The target was a globin from Luteibacter.

Target sequence: MNLSHQINEAFATRQMPELVADTSRPHISDREDAESVSHLSREKLDWSLLQKHADALYAMTPAAFRYYLPRFMVVAMEPSDITPLFVSPILQMLDAGPDESYWSDRFRHFWLGMTVAEYEAVKAWLVFMASSDDFGLDDIVLARCFDTVDLLCRAGDV

Starting minibinder: MSEDEKKDIELKDIFYELEEEALDLAEKLQKAKKDKDDEAAKKFIEDAKDLLKKMEKIAKDVDDEDEKDSLKRKAERLKQAFKQVKKKN

Co-folded model of the target and the binder:
Amino acid sequence: MNLSHQINEAFATRQMPELVADTSRPHISDREDAESVSHLSREKLDWSLLQKHADALYAMTPAAFRYYLPRFMVVAMEPSDITPLFVSPILQMLDAGPDESYWSDRFRHFWLGMTVAEYEAVKAWLVFMASSDDFGLDDIVLARCFDTVDLLCRAGDV
Amino acid sequence: MSEDEKKDIELKDIFYELEEEALDLAEKLQKAKKDKDDEAAKKFIEDAKDLLKKMEKIAKDVDDEDEKDSLKRKAERLKQAFKQVKKKN
């Protein structure tokens, strides 16, 4: 089973929510990015659209975030000479500090309580993105993100 | 609407136009590299540098601190993406 299939299978039960954009977020430009993707089912999102609306994930509701996340990960794996800008919110969120005491309520609403299969898919994706310099991503950041997902999985066991 | 809010809307419109141009250049750069057209690739990189300088200046001039922060993030992230393209070649 290839990685794209693993990611899509792990998140298969997440359904498109009625509400995608979180209007309580202060950054208008982030909300505009979320609104630009909000009318499309996740499988219709492509590289060009995500690159144009690279901050969409920041301004999503938690349900929308979990529904769209697998598609952002899968599209980011496409070969390109340009860094996939739309992975930046994923990495920024997961670079969340060395332990749970650093986690904000919003981070918990986005990331805590996923399934083991979902966390394993995110970890496999991080390893893939680290496997080549072609994506232009910082290996130290990717390693910290991986550790955060491990912590999320352990926190869910309690 | 205050004069500062009207100014910020205008600045953001210009920023987004420049950003769209820069993203188009990224696509053209990708095609030029696939085609091994080094002259075109060099031109697109230089054009992107000019657009990024304009975007950075506009982001500094935005009054709303949240929007300024967002535009600075967008410009810096795009700048790093073009920098990585140069490094690969």

All structures and binding effects described here were model predictions, and experiments might show otherwise.

## Mutant 1

The first mutant combined p.Glu39Lys, p.Glu67Asp and p.Lys88Arg. In the starting binder, Glu39 had no steady partner, Glu67 hydrogen-bonded to the backbone of target Ile28 and Ser29, and Lys88 to that of target Asp81 and Asp134. What the edits produced was much weaker predicted binding. No reliable complex emerged, and no single edit could be blamed.

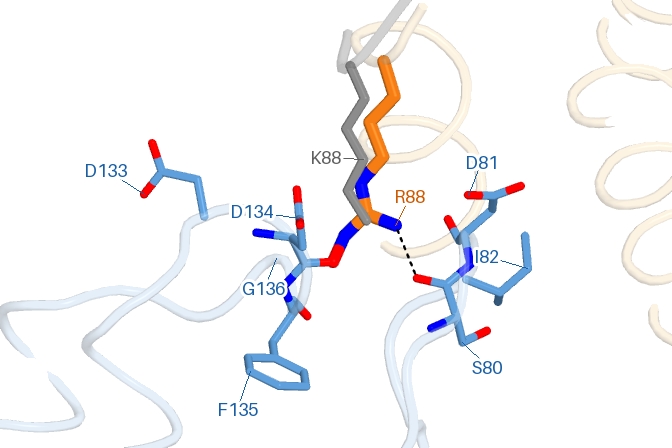
Binder p.Lys88Arg near target Asp81 and Asp134, with the old side chain gray, the new one orange and target residues blue. In every panel, a dashed line is a polar contact in that particular model; the text goes by what most predictions agree on, which may be fewer bonds.

## Mutant 2

The edit p.Arg77Lys changed a third-helix arginine that formed a salt bridge with target Asp55 and lay against target Leu85. What it did was sharply reduce predicted binding, leaving the binder's position uncertain. Since lysine kept the charge, arginine's reach or its broad guanidinium group probably mattered.

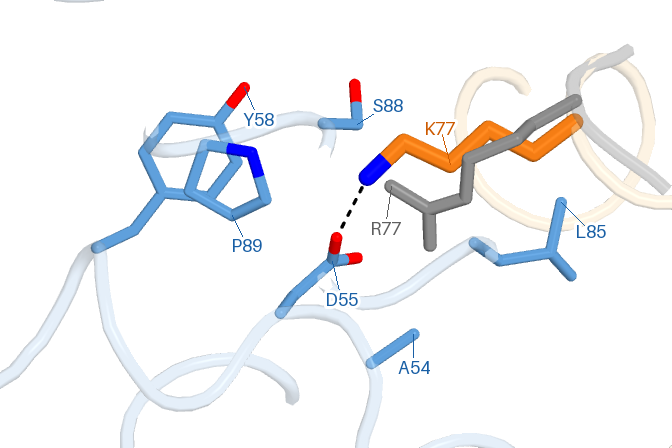
Binder p.Arg77Lys near target Asp55 and Leu85.

## Mutant 3

In the first helix, p.Glu27Ser replaced a glutamate with no lasting target contact. Affinity was estimated to be close to that of the parent, the best design so far. Serine was equally unengaged, although binder Ala81 now met target Ile82. The edit was not kept.

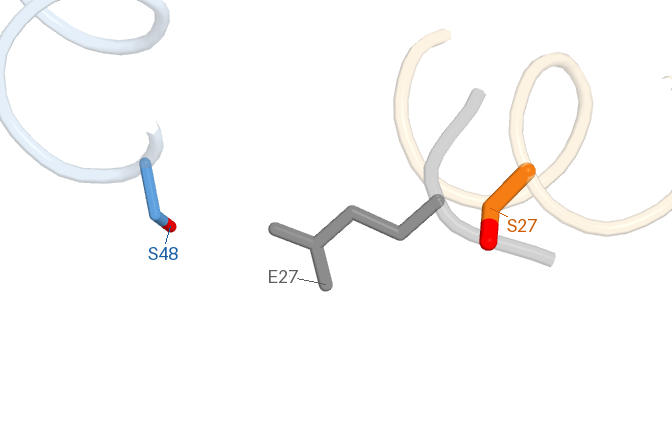
Binder p.Glu27Ser with target Ser48.

## Mutant 4

Here p.Leu29Ile and p.Lys33Trp accompanied p.Arg73Tyr. Of the old residues, only Arg73 steadily engaged the target, bridging its Asp30 and Asp55 and resting on its Tyr58. The modelled interaction lost much strength against the parent, and no clear binding mode remained. Removing a charge between two carboxylates was a plausible cause, though not isolated here.

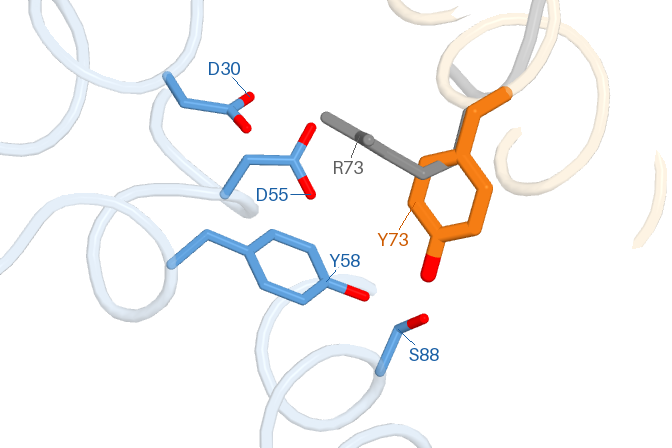
Binder p.Arg73Tyr, overlaid on the parent's pose, near target Asp30, Asp55 and Tyr58.

## Mutant 5

The edits p.Glu67Asp and p.Lys88Arg, at residues bonded to the target backbone, were joined by p.Ser70Ala. Binder Ser70 had touched target His27 and hydrogen-bonded to target Ser29. Compared with the parent, this binder showed a large loss of predicted affinity and could not be placed reliably. The pair shared with mutant 1 came under suspicion, but neither member was tested alone.

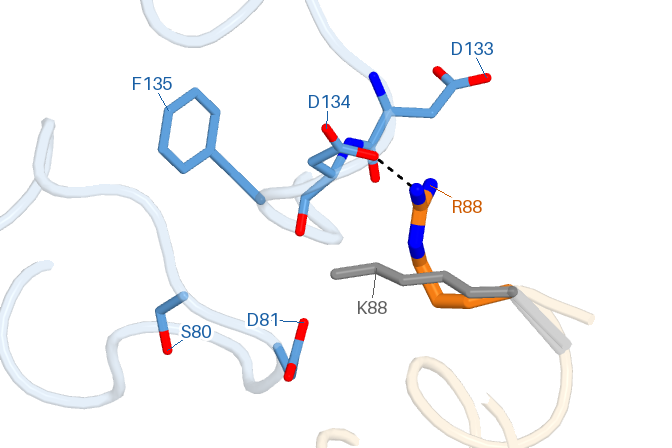
Binder p.Lys88Arg near target Asp81, Asp133 and Asp134.

## Mutant 6

In the first helix, p.Lys12Arg replaced a lysine that grazed target Ile28. Under this edit, predicted affinity moved upward. Arg12 settled against Ile28, perhaps because its flat guanidinium offered more surface, while binder Tyr16 and Arg77 gained contacts with target Ser29 and Ser88, respectively. This mutant became the parent.

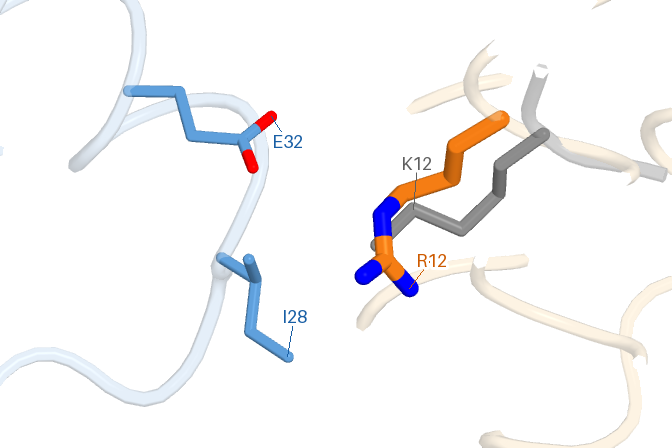
Binder p.Lys12Arg near target Ile28 and Glu32.

## Mutant 7

The edit p.Gln80Phe put an aromatic ring at a third-helix position lacking a steady target partner. It produced weaker modelled binding. The ring only brushed target Gly136, probably burying too little surface to be useful.

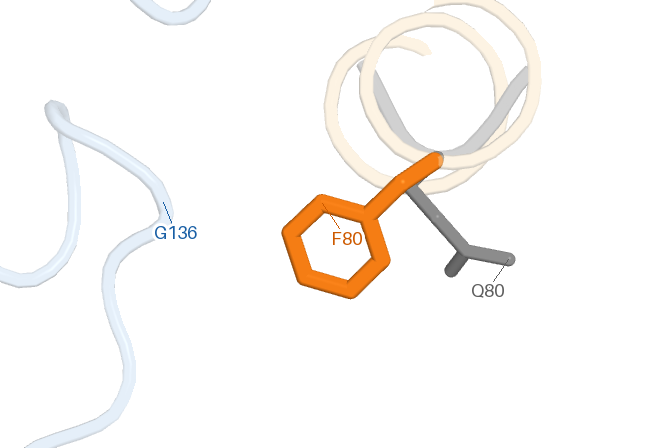
Binder p.Gln80Phe near target Gly136.

## Mutant 8

With p.Ser70Asn, an amide replaced the serine that, in this parent, touched target His27 and hydrogen-bonded to target Ser29 and Asp30. Its basic effect was to cut predicted binding severely. No dependable complex was found; the larger side chain may have crowded a place where the binder's third helix ran close to the target.

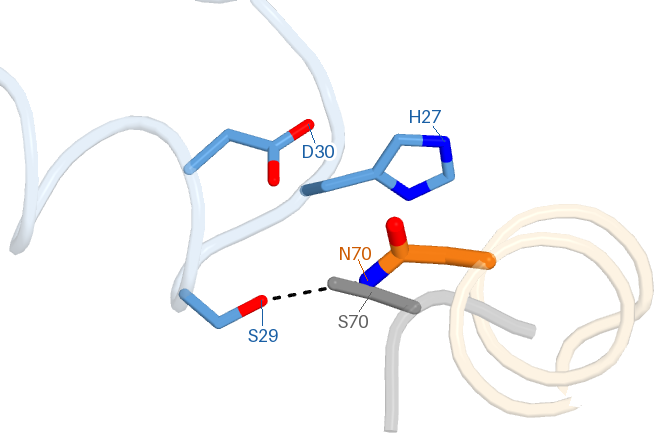
Binder p.Ser70Asn near target His27, Ser29 and Asp30.

## Mutant 9

The edit p.Arg73Met replaced the arginine paired with target Asp30 and Asp55. Affinity was estimated to be far below the parent's, and the docking became uncertain. Methionine, like tyrosine earlier, could form no salt bridge, suggesting that nonpolar bulk was no substitute for charge at this acidic patch.

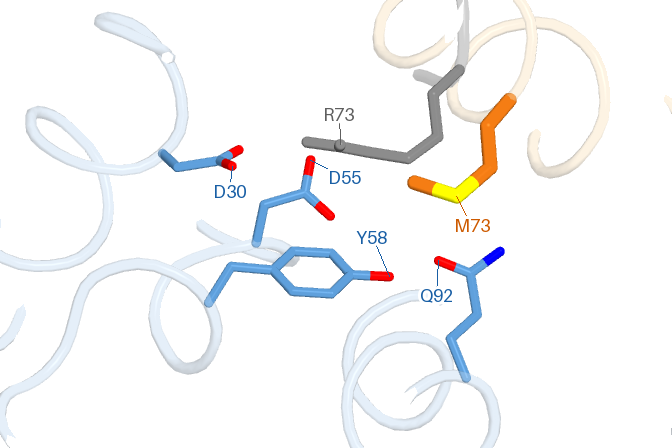
Binder p.Arg73Met near target Asp30, Asp55 and Tyr58.

## Mutant 10

Late in the third helix, p.Gln84Met changed a residue lying against target Gly136. The computed interaction lost strength against the parent. Methionine kept that contact, so the contacts did not explain the decline.

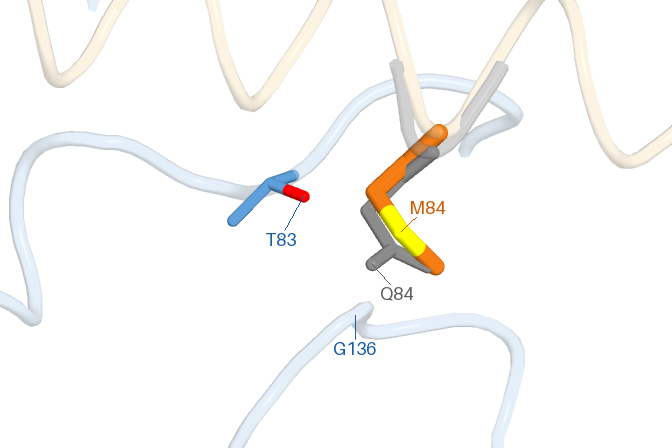
Binder p.Gln84Met near target Thr83 and Gly136.

## Mutant 11

This mutant carried p.Glu20Leu, p.Ala26Ile, p.Glu27Leu and p.Arg77Lys. Binder Glu20 had paired with target Lys52, Ala26 and marginally Glu27 had touched target Ile82, and Arg77 had engaged target Asp55, Leu85 and Ser88. Relative to the parent, it showed a steep loss of predicted affinity, with no settled binding mode. Lys77, already damaging alone, might have sufficed.

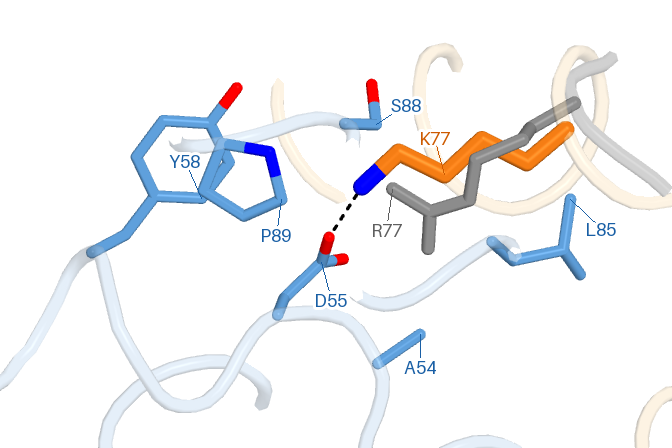
Binder p.Arg77Lys near target Asp55, Leu85 and Ser88.

## Mutant 12

The edits were p.Asp69Glu, p.Arg77Gln, p.Gln84Val and p.Lys88Arg. Binder Asp69 had no steady partner, whereas Arg77 bridged to target Asp55, Gln84 met target Gly136, and Lys88 held target Asp81 and Asp134. Under these edits, predicted affinity moved far downward, and no trustworthy complex formed. Losing the Arg77 salt bridge was one likely contributor.

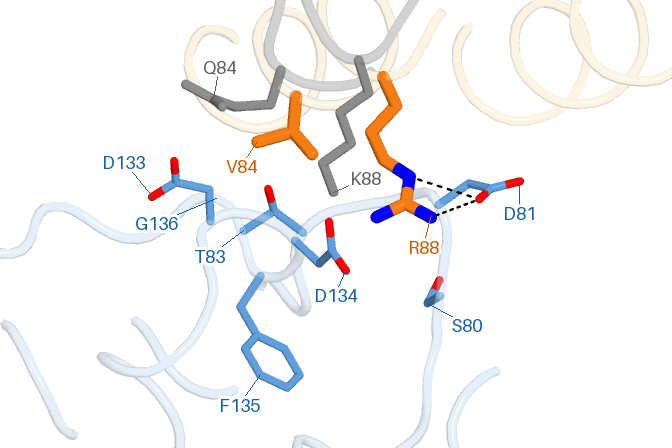
Binder p.Lys88Arg and p.Gln84Val near target Asp81, Asp134 and Gly136.

## Mutant 13

In the third helix, p.Leu71Asn replaced a leucine that scarcely reached target Ser29. What it produced was far weaker predicted binding, without a defined docking position. So faint a contact hardly explained this; leucine may instead have supported the binder's hydrophobic core, which a polar amide would suit poorly.

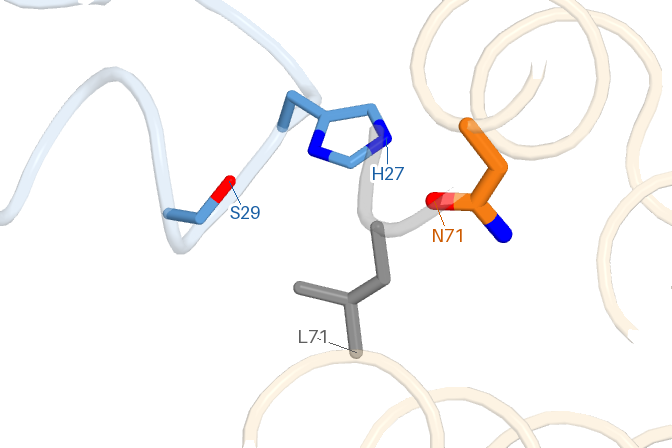
Binder p.Leu71Asn near target His27 and Ser29.

## Mutant 14

This mutant combined p.Gln30Ala, p.Glu67Asp and p.Lys88Gln. Binder Gln30 had rested on target Asp81 and Ile82, Glu67 had engaged target His27 through Ser29, and Lys88 had bonded to the backbone of target Asp81 and Asp134. What the edits did was greatly boost predicted binding, and all three passed into the new parent.

Ala30 still touched target Asp81, while Asp67 and Gln88 kept hydrogen bonds to the target backbone at Ile28 and Asp81, respectively. Binder Asp66 lost its backbone bond to target His27, and Arg77 left target Ser88. These thinner contacts did not explain the gain, and no edit could be credited alone. Asp67 was evidently tolerable, however, which pointed toward Arg88 as a liability in mutants 1 and 5.

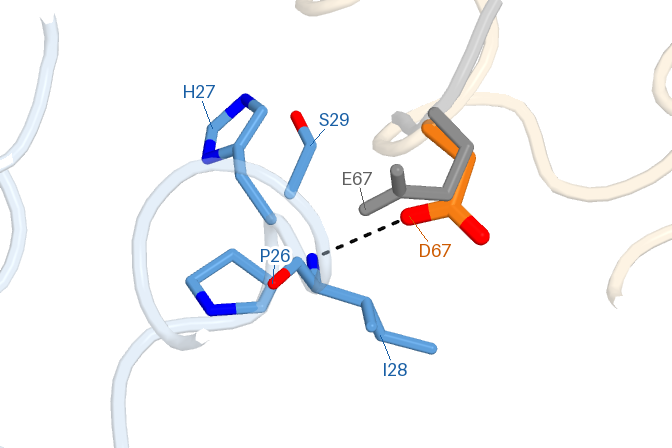
Binder p.Glu67Asp near target His27, Ile28 and Ser29.

## Mutant 15

The edits p.Ile9Glu and p.Ala48Gly, at positions without steady target contact, came with p.Arg77Gln and p.Gln84Val. Binder Arg77 had engaged target Asp55 and Leu85, and Gln84 target Gly136. Affinity was estimated to be much lower than the parent's. Val84 kept its contact, but Gln77 only skimmed the arginine's partners, and binder Leu23 parted from target Lys52. The missing salt bridge probably contributed, although glycine might also have loosened the binder's second helix.

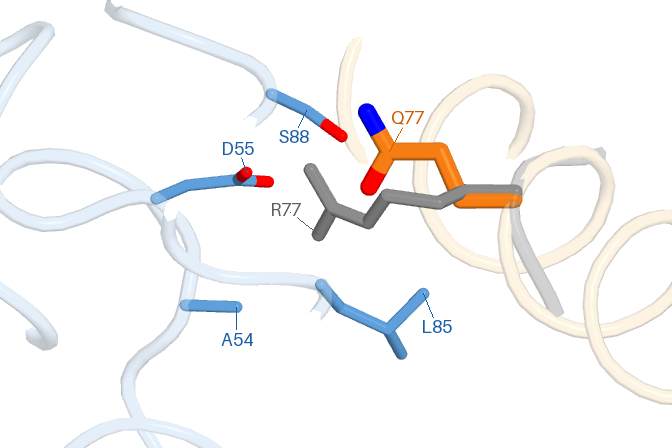
Binder p.Arg77Gln near target Asp55, Leu85 and Ser88.

## Mutant 16

The edits were p.Glu19Gln, p.Glu20Asp, p.Ser70Ala and p.Gln88Lys. Binder Glu19 had no steady partner, Glu20 paired with target Lys52, Ser70 engaged target His27 and Ser29, and Gln88 bonded to target Asp81. The modelled interaction gained strength over the parent, and all four edits were kept.

Gln19 hydrogen-bonded to the backbone of target Lys52, while the shorter Asp20 gave up the salt bridge. Lys88 regained target Asp134. Ala70 stayed against target His27 without serine's hydrogen bond, as binder Asp67 bonded to the backbone of target Ser29 and binder Lys74 added a salt bridge to target Asp30. Together, the new bonds plausibly outweighed those lost.

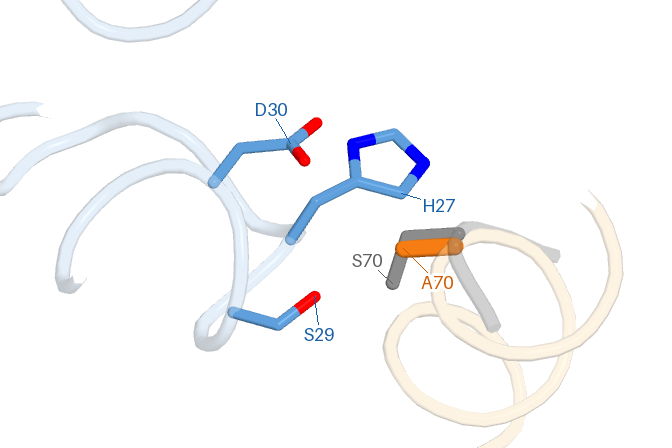
Binder p.Ser70Ala near target His27, Ser29 and Asp30.

## What the predictions favored

Mutant 16 was the best design, with far stronger predicted binding than the start. It carried p.Lys12Arg, p.Glu19Gln, p.Glu20Asp, p.Gln30Ala, p.Glu67Asp and p.Ser70Ala, with position 88 restored to lysine.

Final sequence: MSEDEKKDIELRDIFYELQDEALDLAEKLAKAKKDKDDEAAKKFIEDAKDLLKKMEKIAKDVDDEDDKDALKRKAERLKQAFKQVKKKN

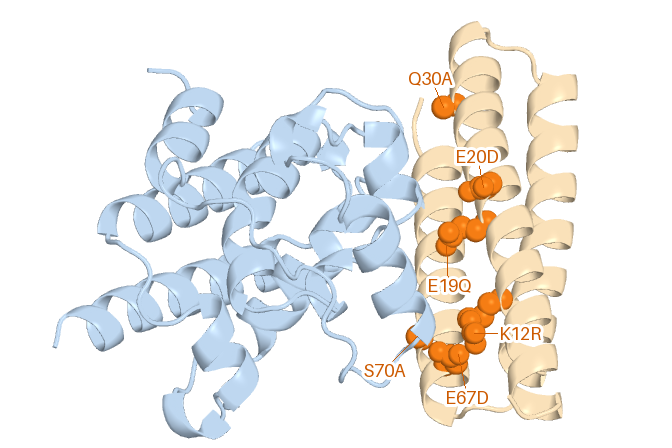
The final complex, with the target pale blue, the binder pale orange and side chains differing from the start as orange spheres.

The predictions favored a positively charged third helix, with binder Arg73, Lys74 and Arg77 facing the target's acidic patch of Asp30, Asp33 and Asp55. Beside them, a small residue at binder position 70 suited target His27, and a carboxylate at 67 accepted hydrogen bonds from the target backbone. On the binder's first helix, Arg12 and Tyr16 engaged target Ile28, Ser29 and Glu32, while polar Gln19 and nonpolar Leu23 met target Lys52. Lysine or glutamine at binder position 88 held the backbone of target Asp81.

The predictions disfavored replacing binder Arg73 or Arg77, even with lysine at 77, as well as asparagine at 70 or 71, phenylalanine at 80 and methionine at 84. Arginine at 88 also looked worth avoiding, though it was never tested alone.